Designing an antibody Fv against rubredoxin

A glutamate on a short loop between two cysteines stands out in this site on a rubredoxin from Euryarchaeota, a surface otherwise rich in lysine and arginine. Every structure described here, and every gain, loss or lack of change in binding, is a computational estimate rather than a measurement.

Target: MQRGRYGLQKRLKTRIISDKVFNTKGELMSMAKWQCLECAYMYNPEKGDKSQNVPPGTPFEKLPKTWRCPECKVSIQKYGVFVRRD

Starting Fv: VH: EVKLQESGAELVKPGASVKLSCKASGYTFTSNNVDWVKQRPGQGLEWIGNIVPQEGIINYNEKFKNKATLTVDTSSSTAYMQLSSLTSDDSAVYYCARRYFVKKDGKVTREEFWGQGTSVTVSS VL: DIVMTQSQKFMSTSVGDRVSITCKASQNIFNALSWYQQKPGKSPKPLIYWATRRYTGVPDRFTGSRSGTDFTLTISNVQSEDLADYFCEQRFGTATTFGAGTKLELK

Predicted structure:
């Protein structure tokens, strides 16, 4: 089931049940997977990362600056280590 | 078969610039980092930097940020490194290396290939 | 920068021996260490990544291990073709750094 498909409803009575993430401009943020180029760990936003208290539904762009790859421990702040995978 | 072909040896004068190339063959759609490494005669390896072609992100060793300029042409699967303001300290063999992952029998393994090296000699 | 120290510049060995080449990181790098072999006039050949994992085609007589910040490349049953320089590399820091190398020589 595609997430966000029904995020906007035309009726006020319809509850919008959404785990969508929007930036400050109201744009839907990507739920793309990201791969560590050091160890091949795949960050899956749908699963999050329980080991670092990252809940399911957290896009990669919202990971805290203190987050590290759970496998190889490389910091998210090392540029170019993670690459988007569709 | 993945292969990295580096450009030929360079004999250049001090103060000049040189642009080295590193052409990958065997797969053109992989999102791979390309690393550049310097090795002076009889010395160890120094990392110059890398480029992430998919994201256009470039990381330089601070020592080389005013010496090297990394670029990539994704349509030709070629990485380039320009060295500027050459001095005798820049005389070295320069390698490119690429890494990617292969899924084999359900396991993800890393592959890494190095070019044959480009010798740069700076002489007056 | 993270300093990678290979304290032995040269090691002499004989065919059939077991040899261990060490590399010490100046700080915790977890498993972000690779080993390379380089013969004269050749580019480095990758042997080990993530401290313990062999690249495809690397003989199983090459093994990597880690104890804290101390890393070891062990070559069991040394062969004459194992004559080479061996370098460690860390990719944990923002700048990748290499050890100075250990030259393995046959007696």

Antibody residues carry H: or L: for the heavy or light chain, target residues have no prefix, and numbering is sequential along each chain.

That glutamate, Glu38, starts out in salt bridges with H:Arg110 and L:Arg91, while H:Phe101 lies along its loop from Leu37 to Ala40. CDR-H2 meets Tyr79, Gly80, Val83 and Arg84, and light-chain aromatics cover Arg68 and the stretch from Glu71 to Lys73. Each mutant is compared with its parent, the best design so far.

1. H:S31A/L:R91W makes predicted binding much weaker, and the complex cannot be modelled reliably. H:Ser31 in CDR-H1 only grazes the target, whereas L:Arg91 in CDR-L3 pairs with Glu38 and has a backbone hydrogen bond to Lys78. Trading that charge for a bulky neutral ring is the likelier cause, though neither mutation is tested alone.

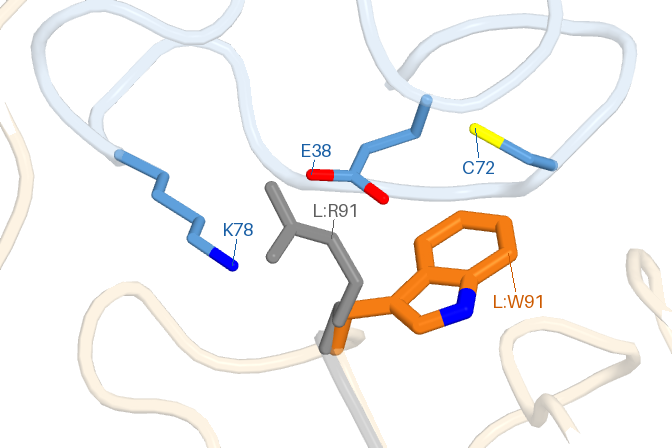
L:R91W laid onto the parent's pose near Glu38, Cys72 and Lys78, with the old side chain gray, the new one orange and target residues blue. Here and below, any dashes link polar atoms that lie close in one sampled model; the text follows the consensus of the predictions, so the two can differ.

2. H:N33P/H:E55D leaves predicted binding about the same. In CDR-H1, proline rests against Leu37, which the asparagine only brushes. In CDR-H2, the shorter aspartate gives up a marginal contact with Arg84. H:Phe101 also reaches Gln35, but the changes bring no net benefit and the parent stays.

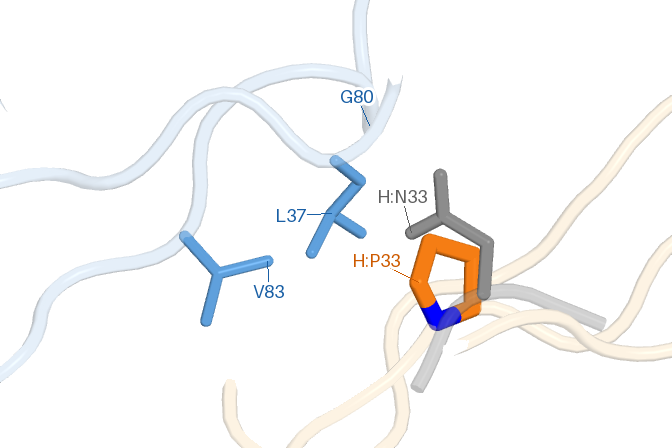
H:N33P beside Leu37, Gly80 and Val83, with the parent laid onto the mutant's pose.

3. With H:F101Y/L:R91H/L:T94E, predicted binding is much weaker, and no dependable pose emerges. Histidine is shorter than arginine and mostly neutral, a poor salt-bridge partner for Glu38. The mutant also adds a hydroxyl to the CDR-H3 ring covering that loop and an acid near Lys78, so the blame cannot be assigned.

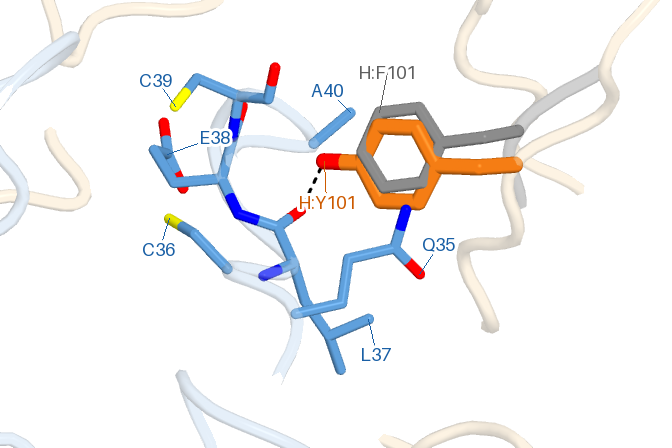
H:F101Y against the target segment from Gln35 to Ala40.

4. H:V108I/L:R91H also gives much weaker predicted binding, again without a trustworthy pose. The CDR-H3 mutation is conservative, at a position that scarcely reaches Ala40. Every mutant lacking L:Arg91 has now fared badly, whatever its companion mutations, which suggests that the salt bridge to Glu38 anchors the complex.

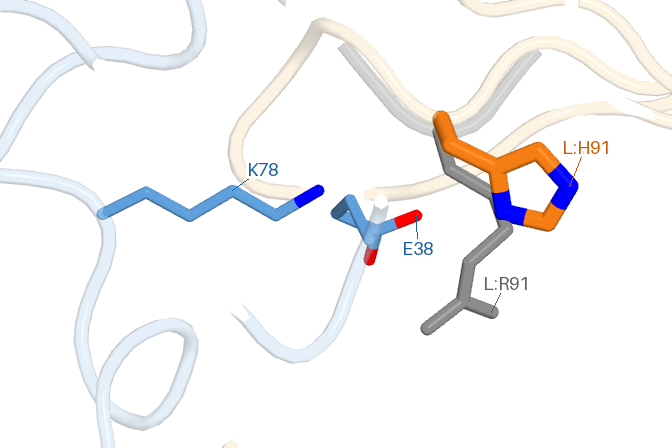
L:R91H laid onto the parent's pose beside Glu38 and Lys78.

5. L:A32L/L:T94Q makes predicted binding much stronger. In CDR-L1, alanine has no consistent contact, but leucine reaches Glu38, Cys72 and Val74, apparently filling a gap between the two cysteine-bearing loops. In CDR-L3, glutamine lies against Gln77, where threonine merely skims Lys78. Either added reach could matter, and both mutations enter the new parent.

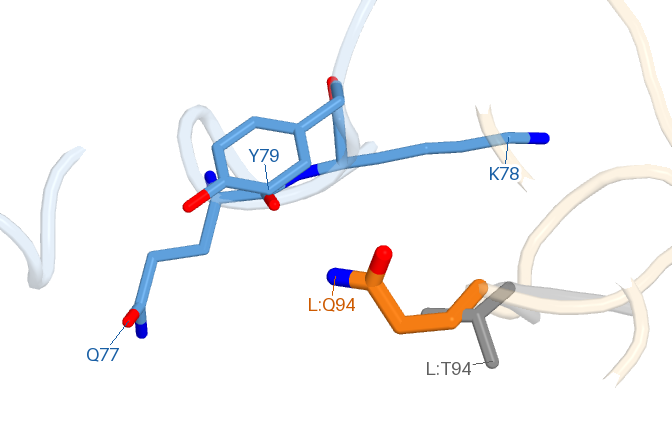
L:T94Q alongside Gln77, Lys78 and Tyr79.

6. Predicted binding becomes far weaker with H:N59R/L:L32Y/L:F92P, whose placement on the target is uncertain. A long cation replaces the CDR-H2 asparagine against Tyr79, tyrosine may crowd the space leucine fills, and proline removes the CDR-L3 ring covering Arg68, Lys73 and Val74 while constraining the backbone. Any of these could do the damage.

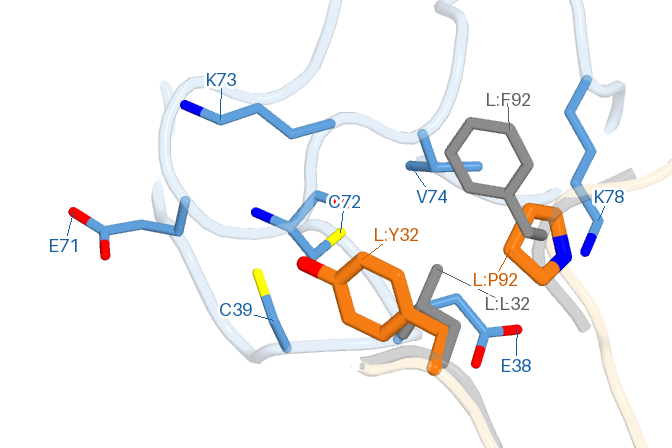
L:L32Y/L:F92P laid onto the parent's pose near Glu38, Cys72, Lys73 and Val74.

7. H:N33P/L:Q94T weakens predicted binding. Proline contacts Leu37, as the asparagine does in this parent. The restored threonine trades Gln77 for packing and a main-chain hydrogen bond with Tyr79, so the contacts do not readily explain the loss. Since mutant 2 tolerates the proline, suspicion falls on removing L:Gln94.

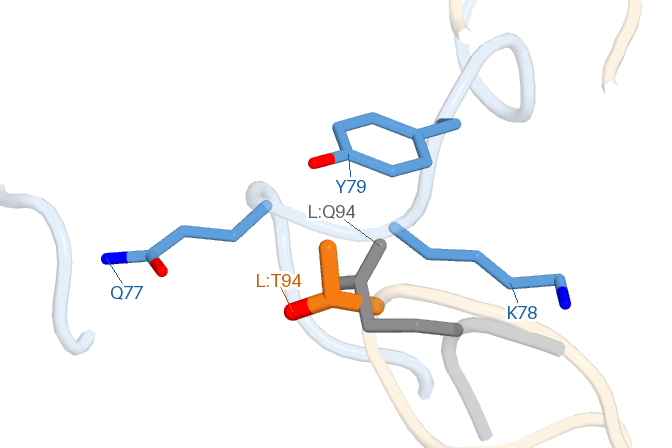
L:Q94T next to Gln77, Lys78 and Tyr79.

8. For L:F92W/L:Q94L, predicted binding is weaker. Tryptophan keeps Arg68 and Lys73 and hydrogen-bonds to the Lys73 backbone, but loses Val74. Leucine keeps Gln77 and adds Lys78. Perhaps the nonpolar Val74 contact is worth more than the new bond, or leucine suits its polar neighbours poorly.

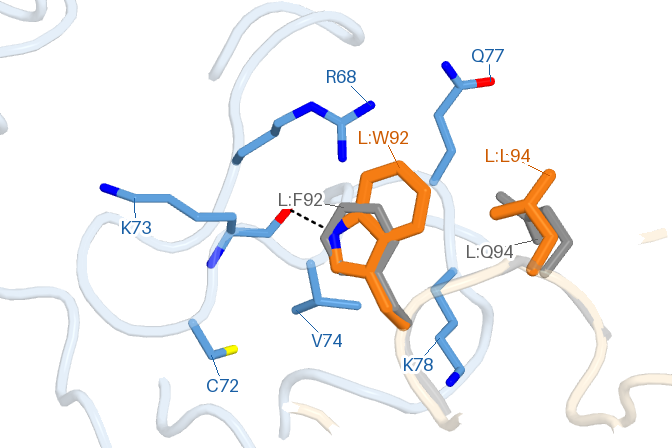
L:F92W/L:Q94L near Arg68, Lys73, Val74, Gln77 and Lys78, with the parent laid onto the mutant's pose.

9. L:F30Y/L:L32F leads to much weaker predicted binding and no reliable model of the complex. The first mutation only adds a hydroxyl to the ring on Lys73. The second puts a rigid ring where leucine fits among Glu38, Cys72 and Val74. Together with mutant 6, this suggests that the space is too tight for a large aromatic.

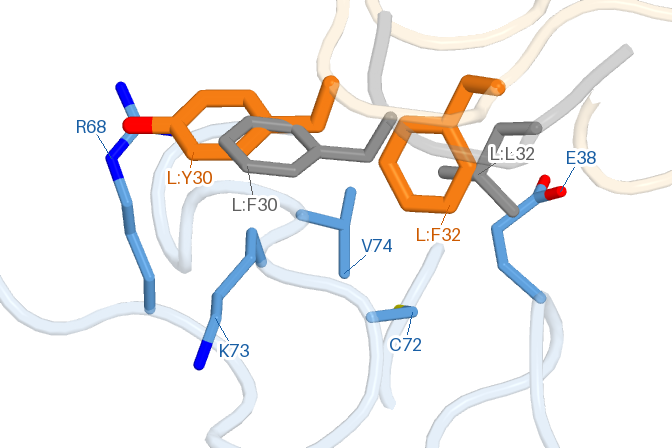
L:F30Y/L:L32F with Glu38, Arg68, Cys72, Lys73 and Val74.

10. H:S31D/H:N33Y strengthens predicted binding. H:Asp31 makes a backbone hydrogen bond to Arg85, which serine hardly reaches, and its charge should suit that basic neighbour. H:Tyr33 keeps Leu37 and extends to Glu38, both packing against it and hydrogen-bonding to it. Between them, H:Asn32 settles onto Leu37. This mutant becomes the parent.

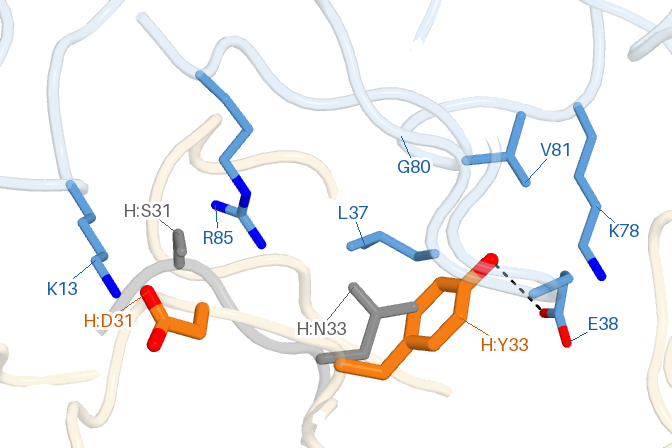
H:S31D/H:N33Y near Leu37, Glu38 and Arg85, with the previous parent laid onto the new pose.

11. Predicted binding is far weaker for H:Y33F/L:G93N/L:Q94L, and the Fv shifts on the target. Lacking the hydroxyl, H:Phe33 leaves Glu38 and lies on Leu37, Gly80 and Val81. L:Asn93 loses glycine's backbone hydrogen bond to Lys78, and L:Leu94 only grazes that lysine, on which the parent's glutamine rests. H:Arg110 gains bonds to the Leu37 and Glu38 backbone, but the bonds from H:Asp31 to Arg85 and L:Trp50 to Glu38 disappear. Glycine may permit a CDR-L3 shape that the pose needs, though it is not tested separately.

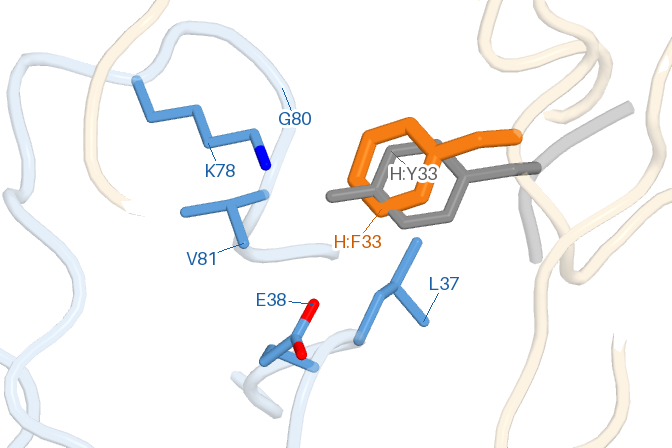
H:Y33F among Leu37, Glu38, Gly80 and Val81.

12. H:D31N/L:L32Q gives weaker predicted binding. The neutral asparagine still touches Arg85 but lacks the backbone hydrogen bond, and glutamine keeps Cys72 while losing Glu38. Packing also lapses between H:Asn32 and Leu37, H:Phe101 and Gln35, and L:Trp50 and Glu38. Both the lost charge and an amide in leucine's place could loosen the fit.

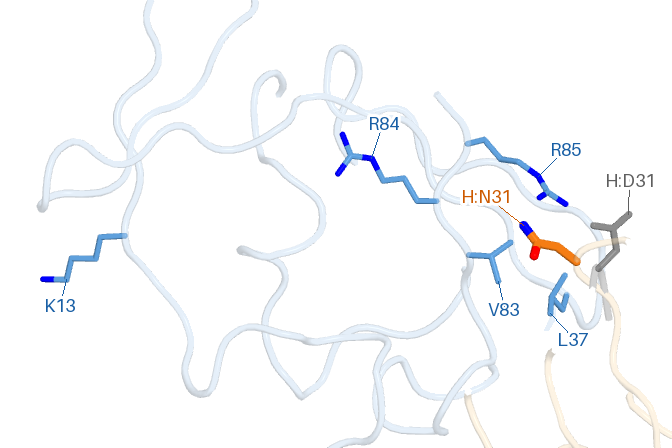
H:D31N near Leu37, Val83, Arg84 and Arg85.

13. With L:F30D/L:L32H/L:F92Q, predicted binding is weaker. New polar contacts do form: L:Asp30 makes a salt bridge with Arg68, L:His32 bonds to the Cys72 backbone, and L:Gln94 to that of Tyr79. However, L:Gln92 only brushes Lys73 and Val74, which phenylalanine covers, and heavy-chain packing on Glu38 and Gln35 is reduced. Polar groups must shed water to pair up, so they may not repay the lost packing.

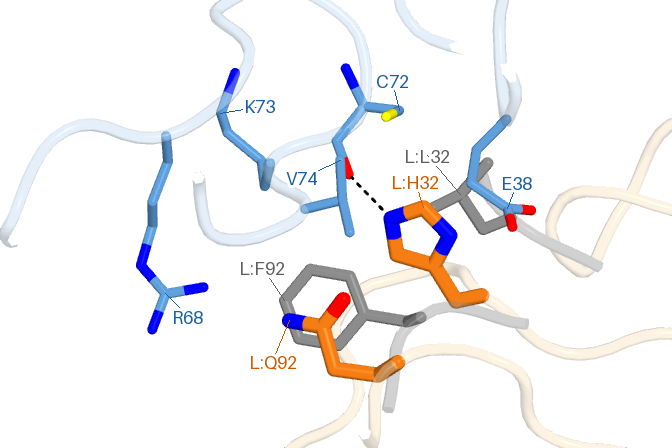
L:L32H/L:F92Q facing Glu38, Arg68, Cys72, Lys73 and Val74.

14. H:Y33W/H:E55N/L:L32V yields stronger predicted binding, and all three mutations are carried forward. Tryptophan gives up tyrosine's contacts with Glu38, including the hydrogen bond, and spreads over Leu37 and Val81. H:Asn55 draws back from Val83, and L:Val32 keeps Glu38 but not Cys72. Since those two lose contact, the broad indole on a nonpolar patch is a plausible source of the gain, although nothing isolates it.

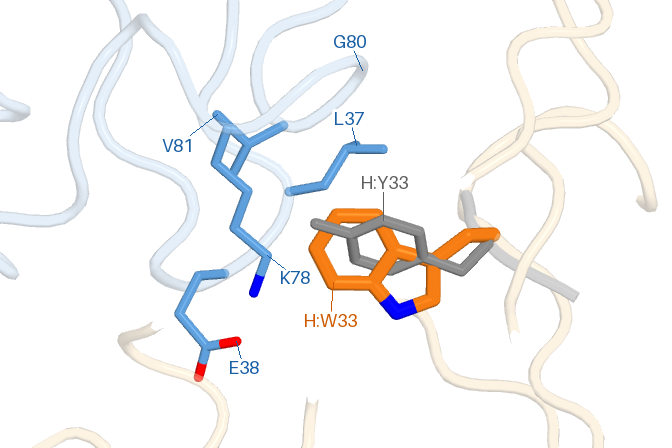
H:Y33W with Leu37, Glu38, Gly80 and Val81.

15. H:F101V/L:F92M makes predicted binding weaker, so the parent stands. Valine still spans Leu37 to Ala40, and methionine still meets Lys73 and Val74. H:Val108 gains Ala40 and L:Trp50 gains a hydrogen bond to Glu38, but the backbone bonds from H:Asp31 to Arg85 and L:Gly93 to Lys78 are lost. The phenyl rings probably cover the same partners more fully and help seat the other loops.

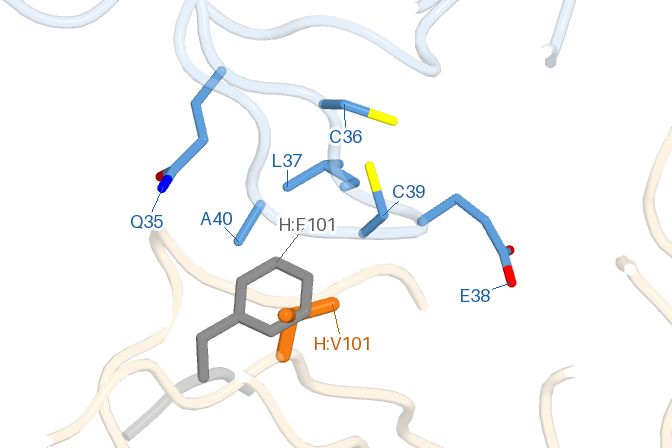
H:F101V along the target segment from Gln35 to Ala40.

The best design is mutant 14, with predicted binding much stronger than at the start and a confidently modelled interface. Relative to the starting Fv, it carries H:S31D/H:N33W/H:E55N/L:A32V/L:T94Q.

Final Fv: VH: EVKLQESGAELVKPGASVKLSCKASGYTFTDNWVDWVKQRPGQGLEWIGNIVPQNGIINYNEKFKNKATLTVDTSSSTAYMQLSSLTSDDSAVYYCARRYFVKKDGKVTREEFWGQGTSVTVSS VL: DIVMTQSQKFMSTSVGDRVSITCKASQNIFNVLSWYQQKPGKSPKPLIYWATRRYTGVPDRFTGSRSGTDFTLTISNVQSEDLADYFCEQRFGQATTFGAGTKLELK

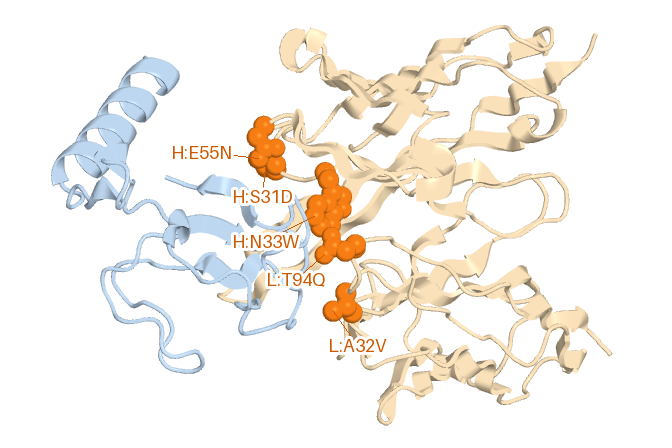
The final complex, with the target pale blue, the Fv pale orange and side chains that differ from the start as orange spheres.

The predictions favor a binder that meets Glu38 with arginines, L:Arg91 and H:Arg110, and surrounds those salt bridges with aromatic packing. That means tryptophan at H:33 over Leu37 and Val81, phenylalanine at H:101 along the Glu38 loop, and phenylalanine at L:92 on Lys73 and Val74. They also favor a medium-sized aliphatic residue, valine or leucine, at L:32, aspartate at H:31 near Arg85, and glycine and glutamine at L:93 and L:94 beside Lys78.

They disfavor replacing L:Arg91, putting a large ring or polar group at L:32, placing leucine at L:94, and exchanging the interface phenylalanines, even for new hydrogen bonds or a salt bridge. Because every mutant combines mutations, each preference for a single position remains an inference.